# Side-chain replacements in a nanobody against a bacterial four helix bundle protein

Target, a bacterial four helix bundle protein: MTSQIRRACVSIPANIAEGCGRDGNAELSRFLQIALGSATELEYHVLLARDLDMLTAKDHDWLNSQIDEITKMLISLIQKIRQS

Starting nanobody, numbered sequentially along the chain: EVQLQASGGGLVQAGGSLRLSCAASGRTIHTFTMAWFRQAPGKEREFVTAIDLIDGSTSYTDSVKGRFTISRDNAKNTVYLEMNSLKPEDTAVYYCATTRNIDFSDYYRVEEMNYWGQGTQVTVSS

Computed backbone of the complex, before any changes:
């Protein structure tokens, strides 16, 4: 539970920071897609942790709400960058 | 959990047109592609078309290219399939499906899809 969740949590900000440090919208879009994939993987691991009784329902709901907000932001950013 | 509702099937004469709809509900935020598959009698379910729910990119199998158009209405969480110049070989049960995979592809296999709608029958008479 904790190791996989921690790795996913760390990789979301790192992928955004890496994209911001690179030239061009194509590179930024690629790193945002990787971050979106990490958020989606985290959602799955949070569900698994709840199913294994490693999280309370309250903690699961709170984590899911945070993941959903990050996911919406990432989708919006990717869409914005791909607009011309 | 994602639920998909496919509708719009029917009987049509060759050369005619139909519009299918696939409405998604539930936790759709983590699904990134909507696809249509079809299964003709005695055949395996096959890929028809897909749309990227992030940027609207589309792909089509060769046999429908130029005749079918996939589109979406983000406000209604719904994907449409406009089928024009229909042929008897288009007769099949049409299924919509979606996947959590972020990578958009020109082709999808049945096992790559995470959620399926019930089918809607399309029958094209000669």
């Amino acid at each position: 539970m904790t190791s996989q969740i921690r790795r996913a949590c760390v990789s979301i900000p790192a992928n955004i920071a890496e994209g911001c440090g690179r030239d061009g919208n194509a590179e930024l879009s690629r790193f945002l897609q990787i971050a979106l994939g990490s958020a989606t993987e985290l959602e799955y691991h949070v569900l698994l942790a709840r199913d294994l009784d490693m999280l309370t329902a309250k903690d699961h709901d709170w984590l899911n709400s945070q993941i959903d907000e990050i996911t919406k932001m990432l989708i919006s950013l990717i869409q914005k960058i791909r607009q011309s | 959990e994602v639920q998909l509702q496919a509708s719009g099937g029917g009987l049509v004469q060759a050369g005619g047109s139909l519009r299918l709809s696939c409405a998604a509900s539930g936790r759709t935020i983590h699904t990134f592609t909507m696809a249509w598959f079809r299964q003709a009698p005695g055949k395996e379910r096959e890929f028809v078309t897909a749309i990227d729910l992030i940027d609207g990119s589309t792909s089509y199998t060769d046999s429908v290219k130029g005749r079918f158009t996939i589109s979406r209405d983000n406000a209604k969480n719904t994907v449409y399939l406009e089928m024009n110049s229909l042929k008897p070989e288009d007769t099949a049960v049409y299924y919509c499906a979606t996947t959590r995979n972020i990578d958009f592809s020109d082709y999808y296999r049945v096992e790559e899809m995470n959620y399926w709608g019930q089918g809607t029958q399309v029958t094209v008479s000669s």

All structures and outcomes here come from comparing computed models, not from measurement.

## 1. I29W + H30T + D55L

As far as predicted binding goes, I29W + H30T + D55L is highly detrimental. In the starting nanobody, CDR1 residue Ile29 packs on target Asp68, Thr71 and Lys72, while His30 hydrogen-bonds to target Thr40 and Asp68. In CDR2, Asp55 forms a salt bridge with target Arg82. The mutant has no reliable pose, and added bulk, shorter reach and lost charge could each be responsible. The starting design remains the running best.

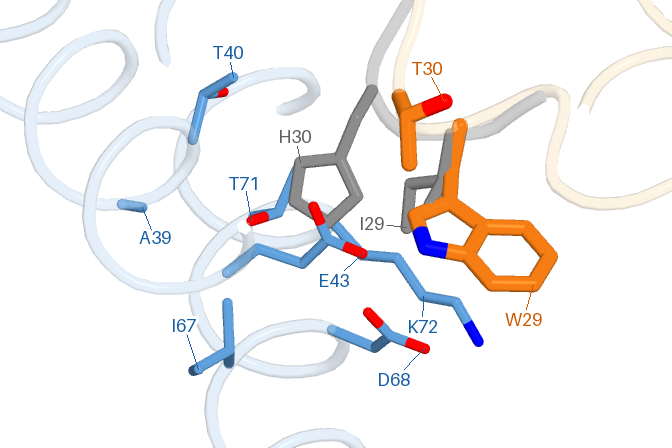
I29W and H30T overlaid on the earlier pose near target Thr40, Asp68 and Lys72, with old side chains gray, new ones orange and target residues blue. Only one of the repeated predictions is pictured each time, with dashes for its possible hydrogen bonds; only those that persist from model to model count as bonds in the text.

## 2. F32Q

Next to the running best, the F32Q mutant is predicted to bind far worse. Phe32 in CDR1 rests against target Leu36 and Thr40. Glutamine cannot be placed with confidence, and its polar amide is probably a poor substitute for a broad nonpolar ring. Phe32 stays.

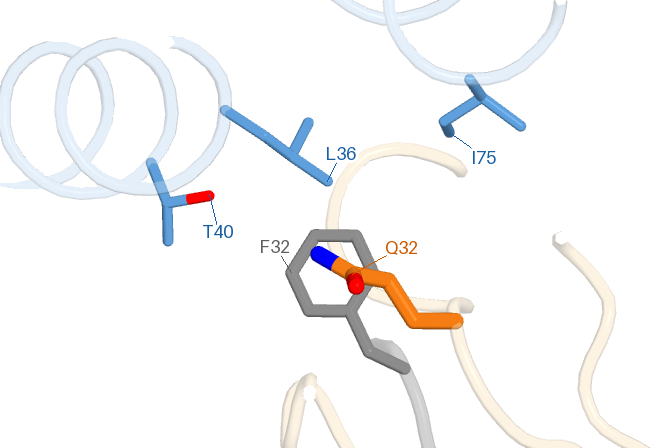
F32Q beside target Leu36, Thr40 and Ile75.

## 3. R27H + I54L + D55G

The modelled interface of R27H + I54L + D55G is worse than that of the running best. Arg27 in CDR1 pairs with target Glu43 and Asp68. Ile54 in CDR2 packs on target Ile78, and its backbone hydrogen-bonds to Gln79. The new pose is uncertain, but mostly neutral histidine and glycine would give up the salt bridges at 27 and 55. None of the three is kept.

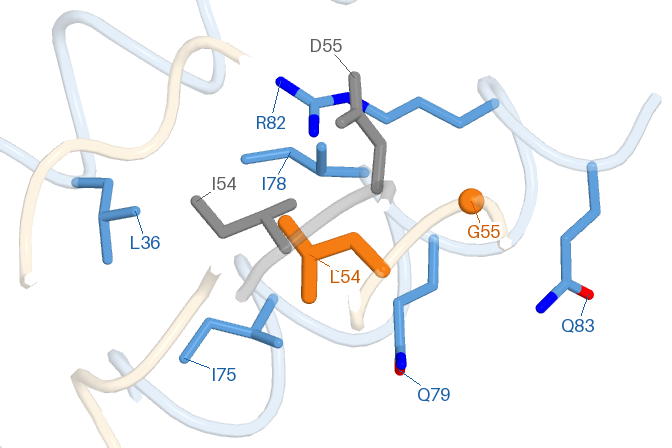
I54L and D55G near target Ile78, Gln79 and Arg82.

## 4. R100K

The R100K mutant shows sharply reduced binding in the prediction. Arg100 in CDR3 packs on target Thr40, hydrogen-bonds to its backbone and forms a salt bridge with Glu43. Lysine keeps the charge yet yields no dependable pose. This suggests that the site needs arginine's flat guanidinium group, which can donate hydrogen bonds in several directions at once. Arg100 stays.

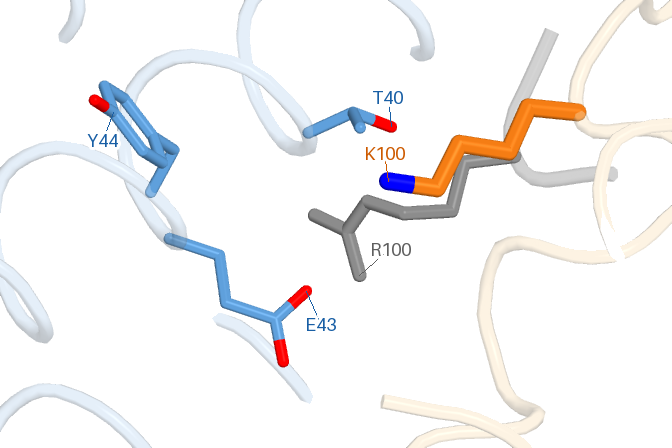
R100K beside target Thr40, Glu43 and Tyr44.

## 5. S57T + R100N + I102V

For predicted binding, S57T + R100N + I102V is very harmful. Ser57 in CDR2 makes no steady contact, while Ile102 in CDR3 packs on target Leu36. The mutant's placement is unresolved. Asparagine cannot reproduce the Arg100 salt bridge, a plausible cause, though the other two replacements may contribute. All are dropped.

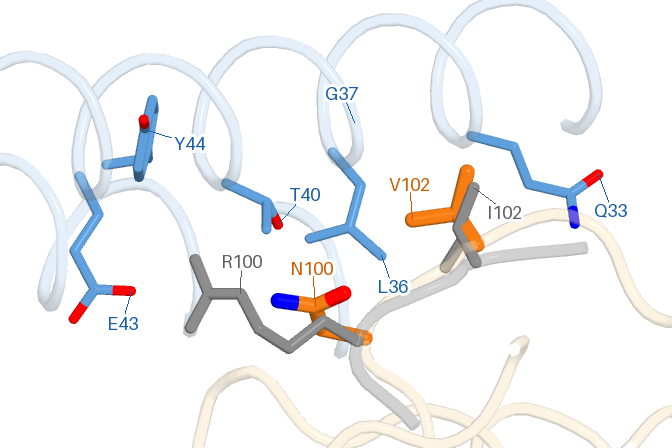
I102V and R100N near target Leu36, Thr40 and Glu43.

## 6. D55W

Compared with the running best, the D55W mutant is expected to bind worse. Asp55 both packs against target Arg82 and complements its charge. Tryptophan can stack on arginine in principle, but no convincing pose emerges here, so the charge pair seems the more useful interaction. Asp55 stays.

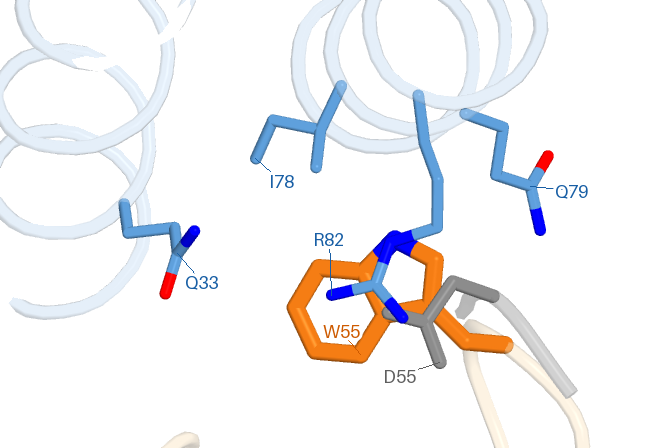
D55W near target Ile78, Gln79 and Arg82.

## 7. I102K

The interface computed for I102K is far poorer than that of the running best. The replacement brings a flexible, charged side chain to the spot where Ile102 meets target Leu36. The pose becomes uncertain, perhaps because this nonpolar surface offers no compensation for stripping water from a charge. Lysine is not kept.

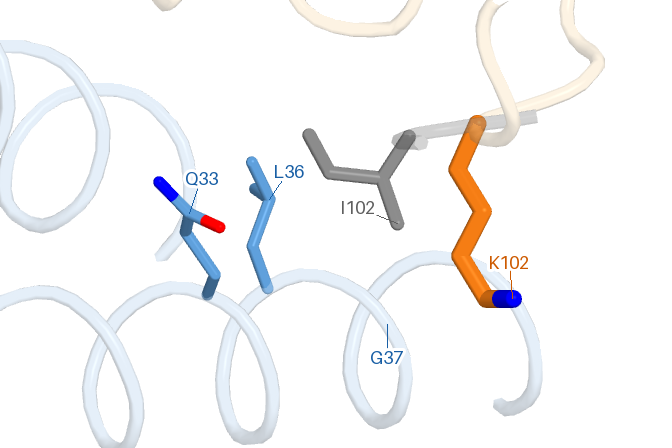
I102K beside target Gln33, Leu36 and Gly37.

## 8. L53Y

The L53Y mutant shows much weaker predicted binding. Leu53 in CDR2 only grazes target Gln79, and tyrosine gives no trustworthy pose. So slight a contact does not explain the loss. Leu53 stays.

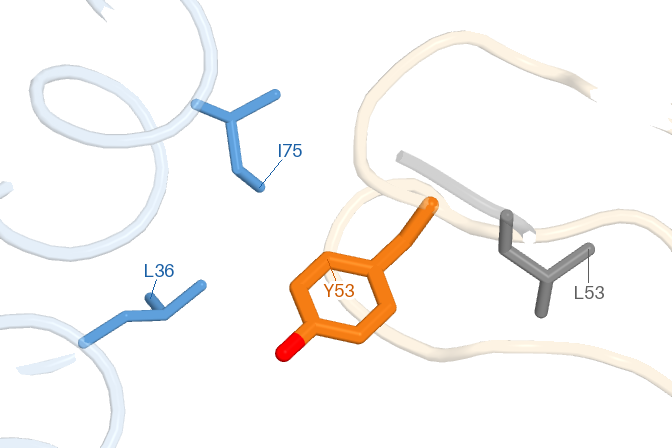
L53Y near target Leu36 and Ile75.

## 9. R27K + I29L + D103Q

As far as predicted binding goes, R27K + I29L + D103Q is beneficial. Lys27 retains the salt bridges to target Glu43 and Asp68 and adds a hydrogen bond to Asn64. Leu29 packs on target Asp68, Thr71 and Lys72, as isoleucine did. In CDR3, Asp103 brushed target Gln33, whereas Gln103 has no steady contact. Elsewhere, the nanobody's Asp52 gains a salt bridge with target Arg82.

The new polar contacts may explain the gain, but no single replacement can take the credit. All three are carried forward, making this mutant the running best.

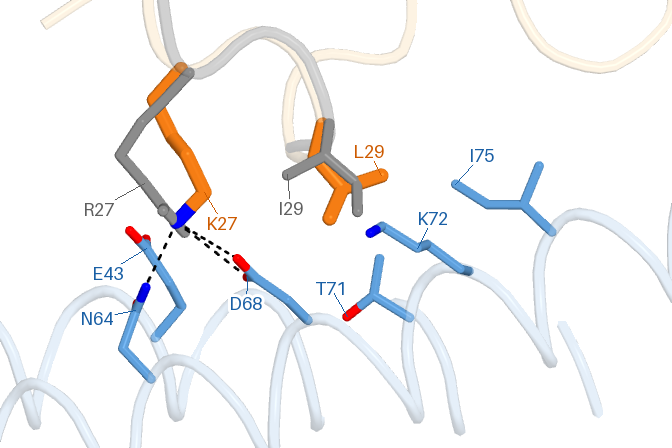
I29L and R27K near target Glu43, Asn64, Asp68, Thr71 and Lys72.

## 10. F32V + L53I + R100L

Next to the new running best, F32V + L53I + R100L is predicted to bind far worse. Valine offers less surface to target Leu36 and Thr40, and leucine at 100 cannot pair with target Glu43. Position 53, with little contact, changes its branching. Without a settled pose these effects cannot be separated, and the set is discarded.

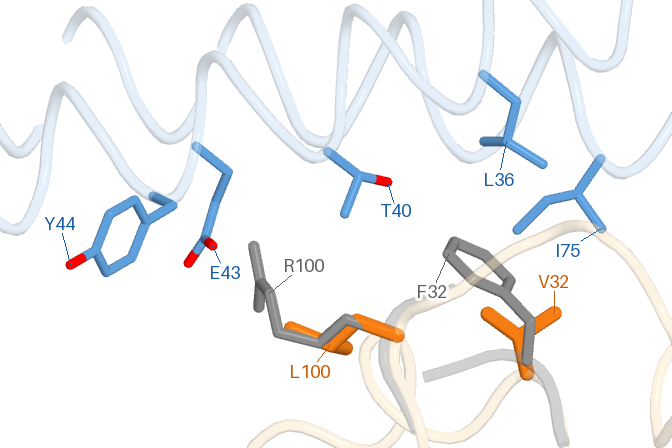
R100L and F32V overlaid on the earlier pose near target Leu36, Thr40 and Glu43.

## 11. R100P

The modelled interface of R100P falls far below that of the running best. Proline has neither the charge to pair with target Glu43 nor a donor for the Thr40 backbone. No credible pose is found, consistent with Arg100 serving as an anchor. Arginine is retained.

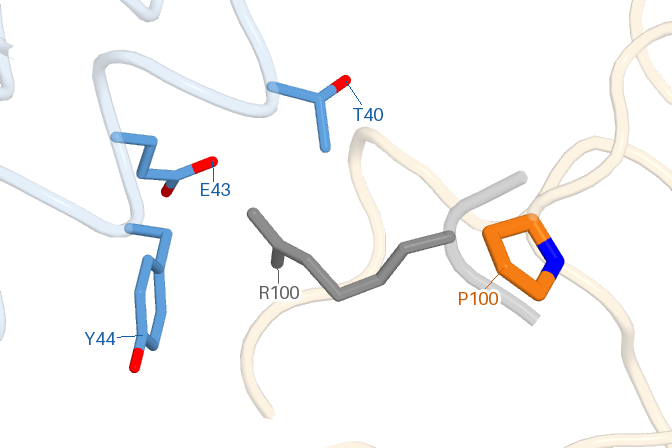
R100P beside target Thr40, Glu43 and Tyr44.

## 12. H30F + F32Y + R100E

The H30F + F32Y + R100E mutant shows greatly reduced binding in the model. Phenylalanine cannot make the His30 hydrogen bond to target Thr40, and tyrosine adds a hydroxyl to the ring that packs on target Leu36. Glutamate at 100 would face the like charge of target Glu43. Any of these could matter, as the pose is undetermined. None is adopted.

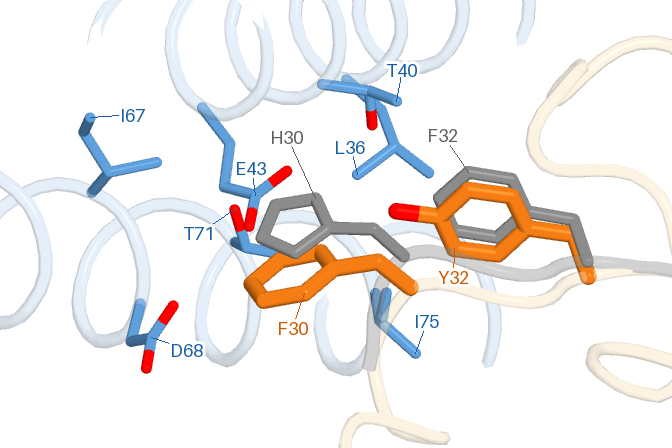
H30F and F32Y overlaid on the earlier pose near target Leu36, Thr40 and Glu43.

## 13. L29I + I54V + R100H

For predicted binding, L29I + I54V + R100H is strongly unfavorable. Position 29 returns to its starting residue, valine trims the side chain that meets target Ile78, and histidine is shorter and less often charged than Arg100. No firm pose results. Losing Arg100 is the main suspect, given the single replacements there. The running best stands.

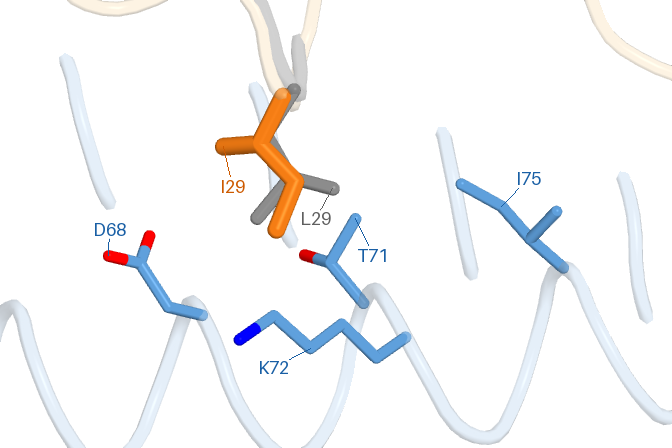
L29I beside target Asp68, Thr71 and Lys72.

## 14. H30T + F32Q + D55E

Relative to the running best, H30T + F32Q + D55E is expected to bind far worse. Threonine shortens a side chain that packs on target Thr40, Glu43 and Thr71, while glutamate preserves the charge facing target Arg82. The mutant cannot be positioned reliably. F32Q was already very damaging alone, so we learn little about its companions. All three are left behind.

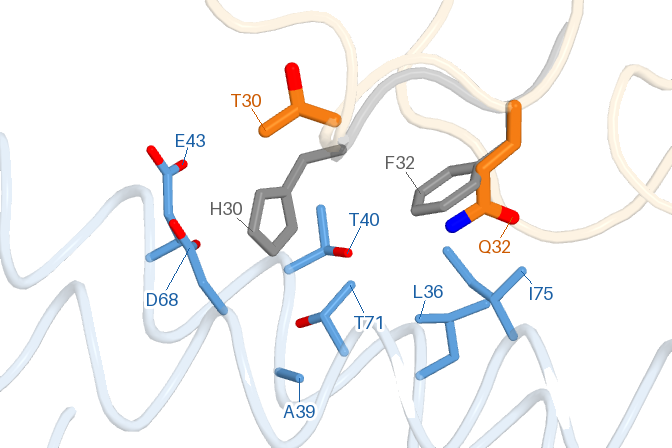
H30T and F32Q overlaid on the earlier pose near target Leu36, Thr40 and Thr71.

## 15. L29T + F32M + I102A

The computed interface of L29T + F32M + I102A is much worse than that of the running best. There, Leu29 and Phe32 supply CDR1 packing, and Ile102 now covers target Gln33, Leu36 and Gly37. Each replacement is smaller, so lost packing is a reasonable inference, although no clear pose confirms it. The set is not kept.

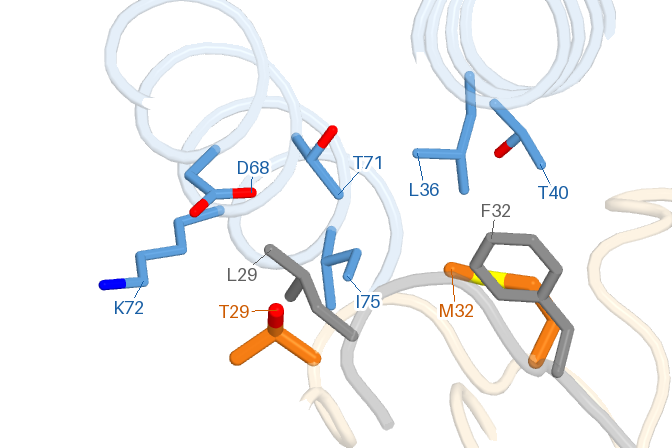
L29T and F32M near target Leu36, Thr40, Asp68 and Thr71.

## 16. L53I

The L53I mutant shows a large drop in predicted binding. It merely moves a methyl branch on a residue that hardly reaches target Gln79, yet the pose becomes unreliable. Contacts do not account for this. Since tyrosine also fares badly, Leu53 may help shape CDR2, and it stays.

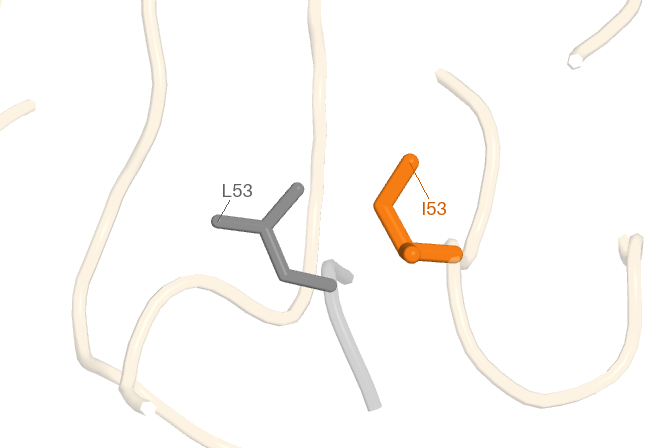
L53I, with no target residue close enough to be drawn.

## 17. I102P

As far as predicted binding goes, I102P is highly beneficial. Pro102 packs on target Gln33, Leu36 and Gly37, just as Ile102 did, and the nanobody's Phe32 gains a contact with target Ile75. Proline's compact nonpolar ring may fit well against the helix beside Gly37, while its restricted backbone may steady CDR3. Flexible, charged lysine would offer neither advantage. The replacement is kept.

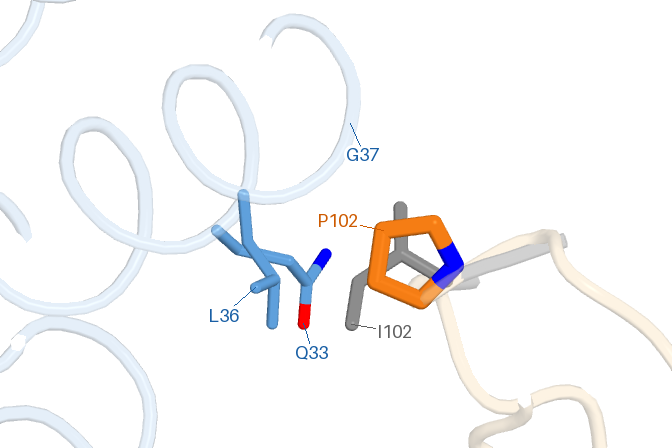
I102P beside target Gln33, Leu36 and Gly37.

## The resulting design

The best design overall carries R27K + I29L + I102P + D103Q. It has a confidently modelled interface and is predicted to bind far better than the start.

Final nanobody: EVQLQASGGGLVQAGGSLRLSCAASGKTLHTFTMAWFRQAPGKEREFVTAIDLIDGSTSYTDSVKGRFTISRDNAKNTVYLEMNSLKPEDTAVYYCATTRNPQFSDYYRVEEMNYWGQGTQVTVSS

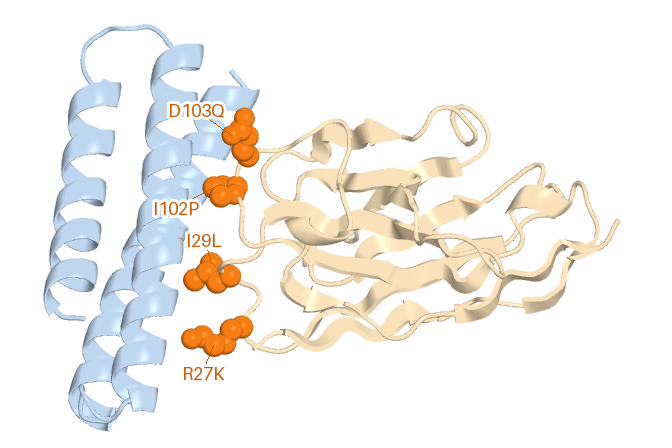
The final complex, with the target pale blue, the nanobody pale orange and side chains that differ from the start as orange spheres.

## What this target wants from a binder

The predictions favor complementary charges on the target's helices. Target Glu43 pairs with Arg100 and with a positive residue at 27, where lysine serves in the final design. Target Arg82 pairs with Asp52 and Asp55, and His30 hydrogen-bonds to target Thr40 and Asp68.

They also favor close nonpolar packing: Phe32 on target Leu36, Thr40 and Ile75, Leu29 on Asp68, Thr71 and Lys72, and Ile54 on Ile78. Proline at 102, against target Gln33, Leu36 and Gly37, gives the clearest single gain. Support for the choices at 27, 29, 30 and 54 is less direct, since these were changed only in combinations.

The models argue against replacing Arg100, even with lysine, and against glutamine at 32, lysine at 102 or tryptophan at 55. They also favor leaving Leu53 alone, despite how little it touches the target.